Designing a minibinder against phosphoheptose isomerase

The target is phosphoheptose isomerase from Gammaproteobacteria, an enzyme that helps make the heptose sugars of the bacterial outer surface. The binder is a minibinder of 63 residues. Every structure here is modelled, and every verdict on binding is a prediction drawn from that modelled interface; nothing was measured.

Target sequence: MSIISQHFKESAASILDNAHLESQIEAAAKHIYASFEAGGKLLICGNGGSAADAQHLSSELLNRYKRERRELPGIALTTDGSTLTSIGNDYDYSQVFSKQVSALGRPGDVLLVITTSGNSANIARAVEVAHEKSVTVVALNGKAGGKLSPILGSDDIDIIVKGDVTARIQEVHGLIIHCICELIDIYELD

Starting design: SRFAHMSPAEREERAAATRLEIAVAKLERRLNARGLVSDTAGLSTEQLQEKIERLERELRELQ

Computed backbone of the complex, before any changes:
């Protein structure tokens, strides 16, 4: 089996092994859409490939996914290099998302965090500040949930993609993002 | 009201959470009425209506 075929086989297995997440994905989409309906916004963050995933979700809300609909306020915290570099330089990288949540978050907003390990310090800090601001959390989490899962509350949604390989977890996160976007199209238009 | 002991900020935070719960329940009621796909084991339309009425009363008391 080629290395490419091995990646495809592993990806397909990983996707099918996580199909049980369906009800949690639906709950997350309802929660996010309900926040928009109540006048709130979605703040989104992640590191590395998960930063790209945050921006992907943001673009499909600010513009559109499949169907024409109004602009929806999904805002990635990963895009402003001046913000990221100034916080990293003046404080530390653990605060690059939490300081933005502190400035932007309001009661009824949702923070969506994307982490394949559940162990990123800047994600945990963002969640802590979200709770201080009465912002609920949706986590696209990974592995066994890491240190993040114990700090999530009963009003939060923790979607733990099981698997040992970061790349496979990220592939499932991308699928979840598309599921959320299509459900939001349905809630908005139908 | 039963919320008179709360500061204005505490009441606003509770009201925001309550508005969100109402929005979720109304969305679920709308989806039930239209027969749209839902995999969540959820409340019946009648149970959702009772929940919405309770939450709306609470919101009025908070404001």
């Amino acid at each position: 089996m080629s290395i490419i075929s091995q990646h495809f086989k592993e990806s397909a297995a990983s996707i099918l092994d996580n199909a049980h997440l369906e009800s949690q994905i639906e709950a997350a989409a309802k929660h996010i859409y309900a926040s928009f309906e109540a006048g709130g916004k979605l703040l989104i963050c992640g590191n590395g490939g998960s930063a790209a995933d945050a921006q992907h979700l943001s673009s499909e809300l600010l513009n559109r996914y499949k169907r024409e609909r109004r602009e929806l306020p999904g805002i990635a915290l990963t895009t402003d290099g001046s913000t990221l570099t100034s916080i990293g330089n003046d404080y530390d990288y653990s605060q690059v998302f939490s300081k933005q949540v502190s400035a932007l978050g309001r009661p009824g907003d949702v923070l969506l965090v994307i982490t394949t390990s559940g162990n990123s310090a800047n994600i945990a800090r963002a969640v802590e500040v979200a709770h201080e601001k009465s912002v609920t959390v949706v986590a696209l989490n990974g592995k066994a949930g890491g240190k993040l899962s114990p700090i999530l509350g009963s009003d939060d949604i923790d979607i733990i993609v099981k698997g040992d390989v970061t790349a496979r977890i990220q592939e499932v996160h991308g699928l979840i993002i598309h599921c959320i976007c299509e459900l939001i199209d349905i809630y908005e238009l139908d | 009201s039963r919320f008179a002991h709360m500061s204005p900020a505490e009441r606003e935070e509770r009201a925001a959470a309550t508005r969100l719960e109402i929005a979720v329940a109304k969305l679920e009621r709308r989806l039930n009425a239209r027969g749209l796909v839902s995999d969540t084991a959820g409340l019946s339309t009648e149970q959702l209506q009772e929940k919405i009425e309770r939450l709306e009363r609470e919101l009025r008391e908070l404001q």

How does the starting design sit? Its first helix lies against target helices that include A34 and Y187, with L20, A23, V24, L27 and L31 making mostly greasy contacts. E28 forms a salt bridge with the target's K30, and E13 hydrogen-bonds to the target's S134. In the loop after the helix, S38 and T40 hydrogen-bond to the target's E26, while D39 sits close to E22, a residue of like charge.

1. What happens when the charge at position 28 is reversed, with E28R? E28, on the first helix, packs on the target's K30 and pairs with it in a salt bridge. The mutant is predicted to bind worse, so the starting design remains the current lead. The model gives no reliable placement for R28. A likely reason is that arginine and K30 are both positive and should repel each other.

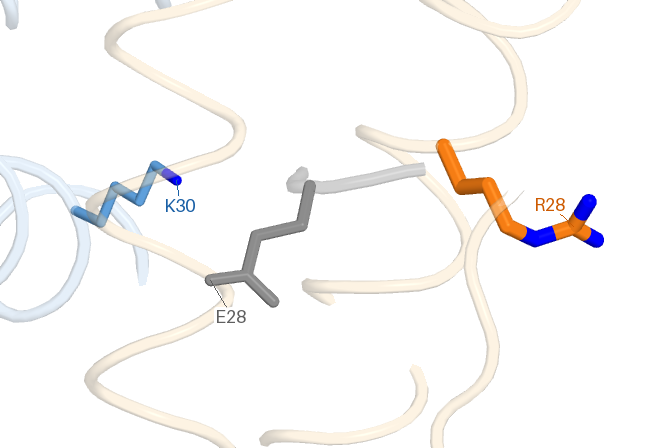
E28R, with the old glutamate in gray, the new arginine in orange and the target's K30 in blue, laid onto the earlier design's pose. In every panel, a dashed line is a polar contact in that particular model; the text counts only contacts that most of the models share.

2. What do two neighboring replacements, R30Y and L31K, do together? Both residues are on the first helix. R30 makes only slight contact with the target's Y33, E37 and Y187, while L31 packs against Y187. The predicted effect is negative, and the current lead stays. Neither new side chain can be placed with confidence. Lysine probably gives up some of leucine's greasy contact with Y187, but the pair was changed together, so the loss cannot be divided.

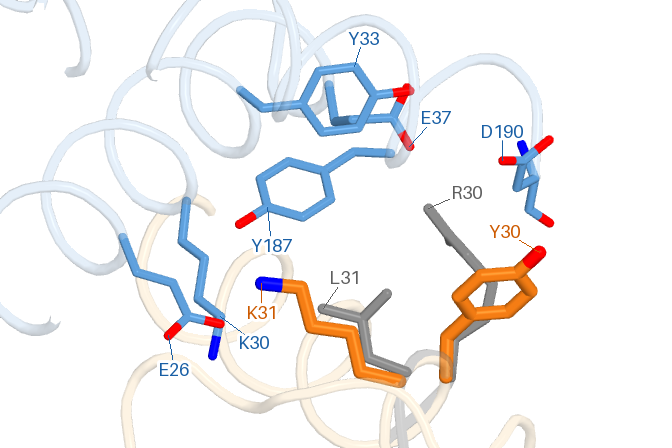
R30Y and L31K laid onto the earlier design's pose, near the target's Y33, E37 and Y187.

3. Can a polar side chain stand in for a greasy one at position 20, as in L20Q? L20 is on the first helix and packs on the target's H31, A34 and S35. The mutant is predicted to bind about as well as before, and the current lead is kept. Q20 hydrogen-bonds to H31, including its backbone, and still packs on A34. Elsewhere, S38 gains a hydrogen bond to K30 and L36 loses its contact with D190. The new polar contacts may roughly offset the lost greasy ones.

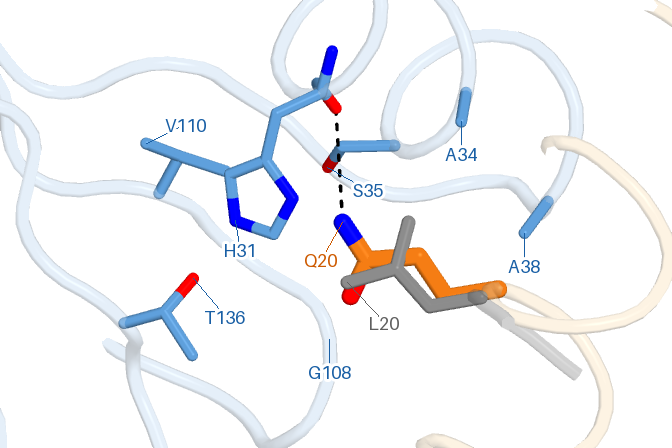
L20Q beside the target's H31, A34 and S35.

4. What if the acid near the start of the contact surface becomes a base, with E13R? E13, on the first helix, packs on the target's S134 and hydrogen-bonds to it. This mutant is predicted to bind better and becomes the current lead. R13 now packs on the target's H131, and V24 shifts its contact from A34 to K30. Since a hydrogen bond disappears, these contacts do not explain the gain.

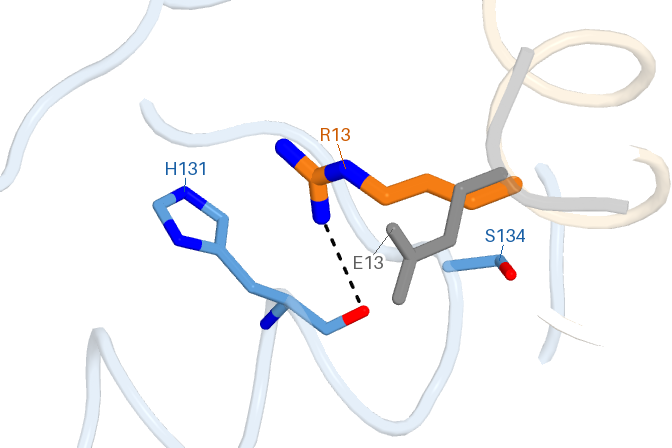
E13R near the target's H131 and S134, with the old binder laid onto the new pose.

5. How does the current lead take E28L together with D39H? E28 still packs on the target's K30 and forms its salt bridge; D39, in the loop, lies near the like-charged E22. There is a large predicted loss, and the mutant is set aside. No dependable contacts can be read for either new residue. Leucine has no charge to pair with K30, which may contribute, but the effect of histidine cannot be separated from it.

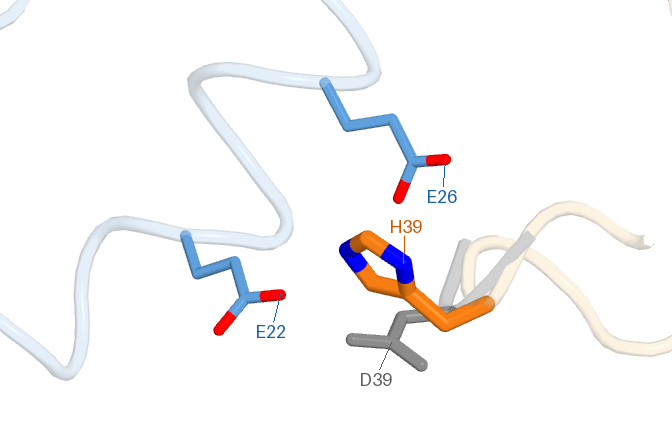
D39H laid onto the earlier design's pose, near the target's E22 and E26.

6. Does position 30 need its charge, or will R30M do? In the current lead, R30 on the first helix forms a salt bridge with the target's E37. The mutant is predicted to bind more weakly, and the lead does not change. The pose of M30 is too uncertain to give contacts. Methionine is neutral and cannot replace that salt bridge, a plausible cause of the loss.

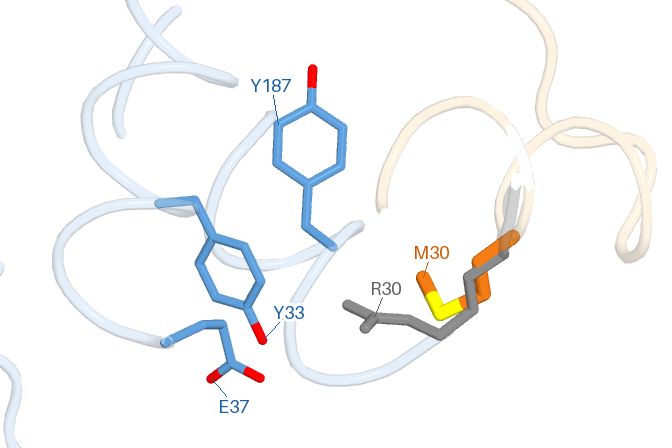
R30M near the target's Y33, E37 and Y187.

7. Is there room for a slightly larger side chain at position 24, with V24I? V24 sits on the first helix and packs on the target's K30. The predicted effect is strongly negative, so the current lead carries on. I24 has no trustworthy placement. The extra bulk may be hard to fit at this point.

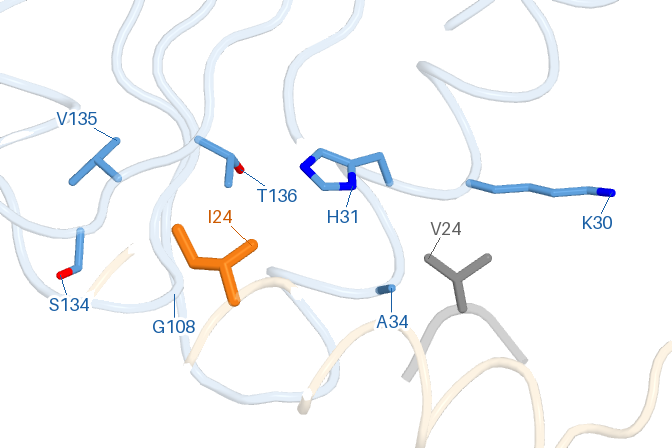
V24I laid onto the earlier design's pose, near the target's K30, H31 and A34.

8. And what about a smaller one at the same position, V24A? The valine being replaced is the one that packs on the target's K30. A large predicted gain follows, and this mutant is the new current lead. A24 itself only grazes A34, while R13 picks up a contact with P107. Several contacts vanish: R30 with E37, L36 with D190, and the S38 hydrogen bond to E26. A small side chain may let the helix sit better here, though the contact list alone does not show why the gain is so large.

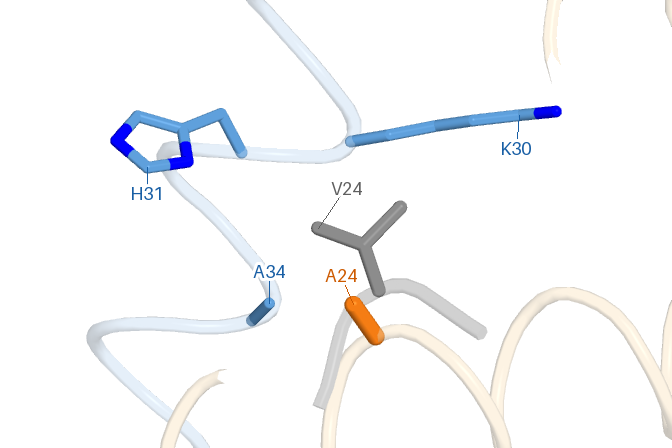
V24A beside the target's K30, H31 and A34.

9. Could a long polar side chain use that space, with A24Q? A24, on the first helix, makes only light contact with the target's A34. The mutant is predicted to bind much worse, and alanine stays in the current lead. Q24 cannot be placed confidently. Glutamine is much larger than alanine, so crowding is again a reasonable guess.

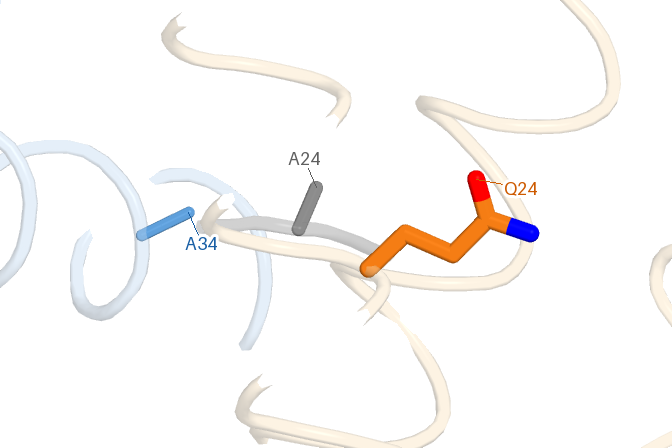
A24Q laid onto the earlier design's pose, near the target's A34.

10. Would an aromatic ring serve at position 13, as in R13Y? R13, on the first helix, now packs on the target's P107 and S134. The result is a large predicted loss, and the current lead keeps its arginine. Y13 still packs on P107 but no longer on S134. Tyrosine lacks arginine's positive charge and flexible length, which may matter here.

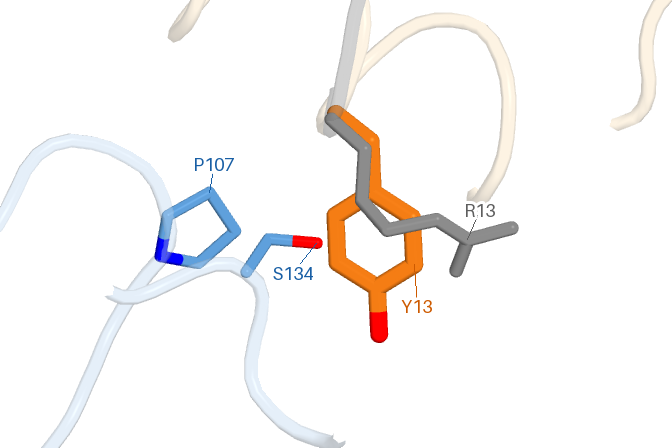
R13Y near the target's P107 and S134.

11. What do two modest changes of greasy side chains, L20V and L36I, do together? L20 on the first helix packs on the target's A34 and S35; L36, in the loop, has no steady contact in the current lead. The pair is predicted to bind better and is carried forward. V20 keeps both contacts and adds G108, while I36 lightly touches I186 and D190. In the loop, S38 regains its hydrogen bond to E26, the backbone of D39 forms another, and T40 packs on E26. Both replacements keep a greasy character, but neither can be credited alone.

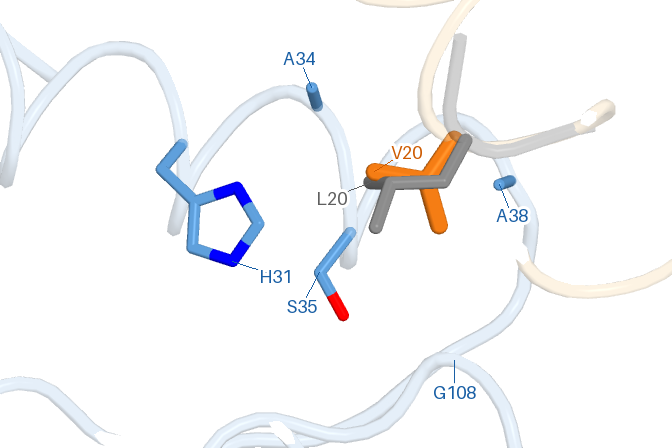
L20V near the target's A34, S35 and G108.

12. How does the current lead respond to L27W with E28Q? Both residues are on the first helix. L27 packs on the target's K30, Y33 and Y187, and E28 holds its salt bridge with K30. The mutant is predicted to bind far more weakly and is not kept. Neither new residue has a confident pose to read. Tryptophan is bulkier and glutamine is uncharged; either change, or both, could be responsible.

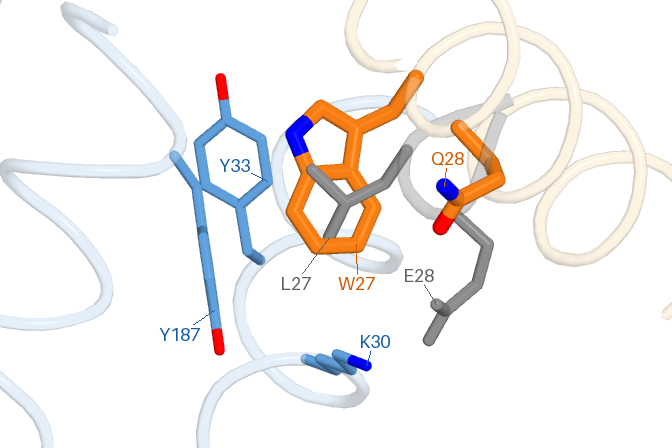
L27W and E28Q near the target's K30, Y33 and Y187.

13. Can a large aromatic residue improve the contact at position 16, with A16Y? A16, on the first helix, packs on the target's P107. The predicted effect is negative, and the current lead is unchanged. Y16 packs on P107 too, so it gains no new partner. Its size may be awkward in a place that alanine fits.

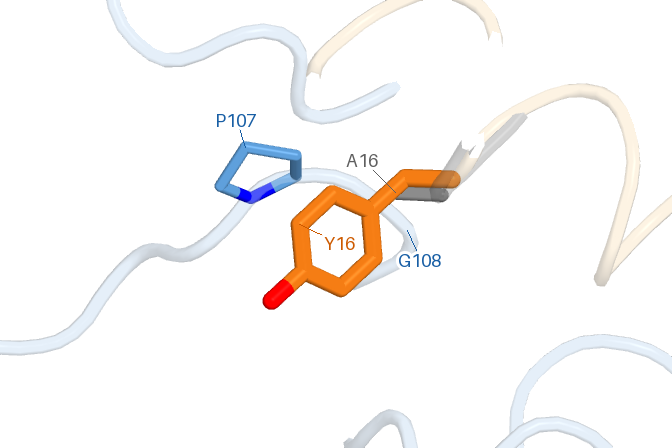
A16Y near the target's P107 and G108.

14. What if two polar partners are altered at once, E28Q and S38A? E28 packs on and pairs with the target's K30 from the first helix, and S38 in the loop hydrogen-bonds to E26 and K30. There is a large predicted loss, and the lead stays put. The new side chains have no reliable positions. Glutamine loses the charge and alanine cannot hydrogen-bond through its side chain, but their shares remain unknown.

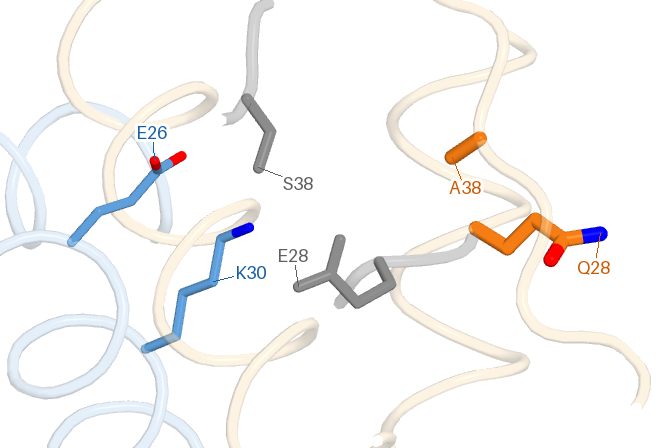
E28Q and S38A laid onto the earlier design's pose, near the target's E26 and K30.

15. How much rests on the leucine at position 27, tested by L27A? L27, on the first helix, packs on the target's K30, Y33 and Y187. The mutant is predicted to bind much worse, leaving the current lead in place. The whole pose shifts: A27 packs on A34 instead, and R13 and A16 lose their contacts with the loops. Alanine is probably too small to fill leucine's place.

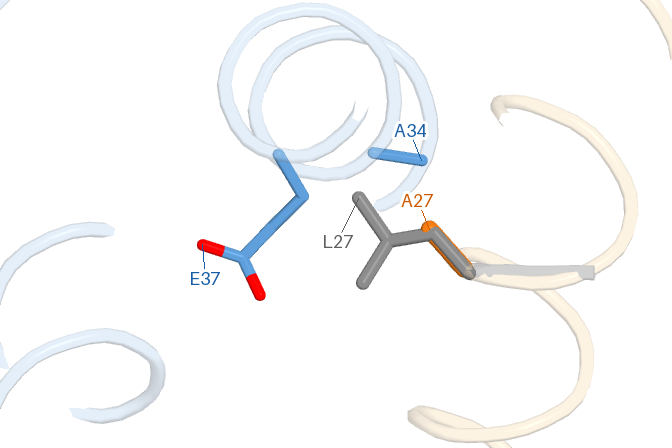
L27A near the target's A34 and E37, with the old binder laid onto the new pose.

16. What becomes of the loop when its acid turns greasy, with D39V? D39 packs on the target's S23 and its backbone hydrogen-bonds to E26, yet its negative charge lies close to both E22 and E26. The mutant is predicted to bind better and becomes the current lead. V39 packs on E22, S23 and E26 and keeps the backbone hydrogen bond, while T40 gains a hydrogen bond to E26. Relief from like-charge repulsion is a likely reason.

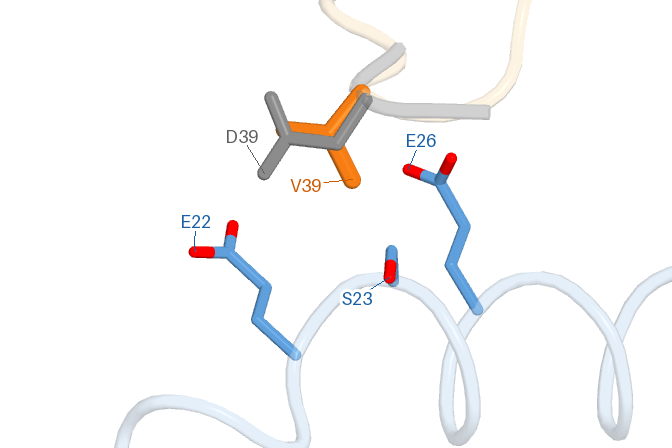
D39V near the target's E22, S23 and E26.

The last lead is the best design overall, with a large predicted gain over the start. It carries E13R, L20V, V24A, L36I and D39V, and its modelled interface is confident.

Final design: SRFAHMSPAERERRAAATRVEIAAAKLERRLNARGIVSVTAGLSTEQLQEKIERLERELRELQ

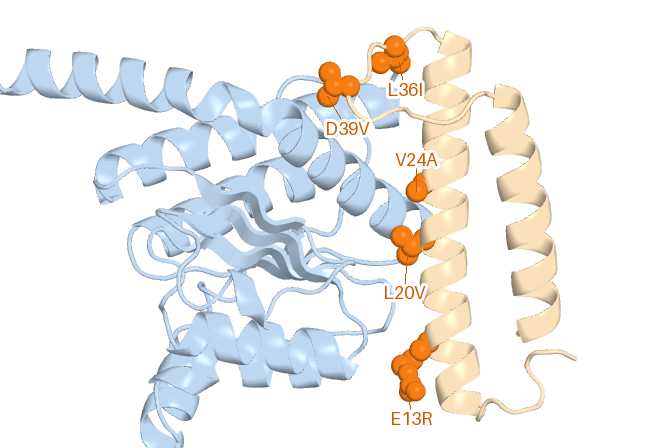
The whole final complex, with the target in pale blue, the binder in pale orange, and the side chains that differ from the start as orange spheres.

What does this target want from a binder? The predictions favor a helix with a greasy face. L27 is its clearest anchor, against the target's K30, Y33 and Y187, and cutting it to alanine is costly. Position 20 accepts leucine or glutamine about equally; valine appears in a better design, but only alongside L36I. Positions 16 and 24 favor alanine: tyrosine does worse at 16, and both isoleucine and glutamine do much worse at 24.

Charge matters around that face. At position 28, a negative side chain suits the target's K30: arginine alone does worse, and leucine and glutamine appear only in losing pairs. Arginine is favored at 13, over both glutamate and tyrosine, though the contacts do not fully say why. It is also favored over methionine at 30, where it ends up hydrogen-bonding to the backbone of Y187.

In the loop, the target's E22 and E26 make a negative charge at 39 a poor choice, and valine is preferred. S38 and T40 supply hydrogen bonds to E26 and K30; S38 was changed only as part of a pair, and T40 never, so their importance is still a guess. The things to avoid are bulk at 16 and 24, a positive charge facing K30, and an acid beside E22 and E26.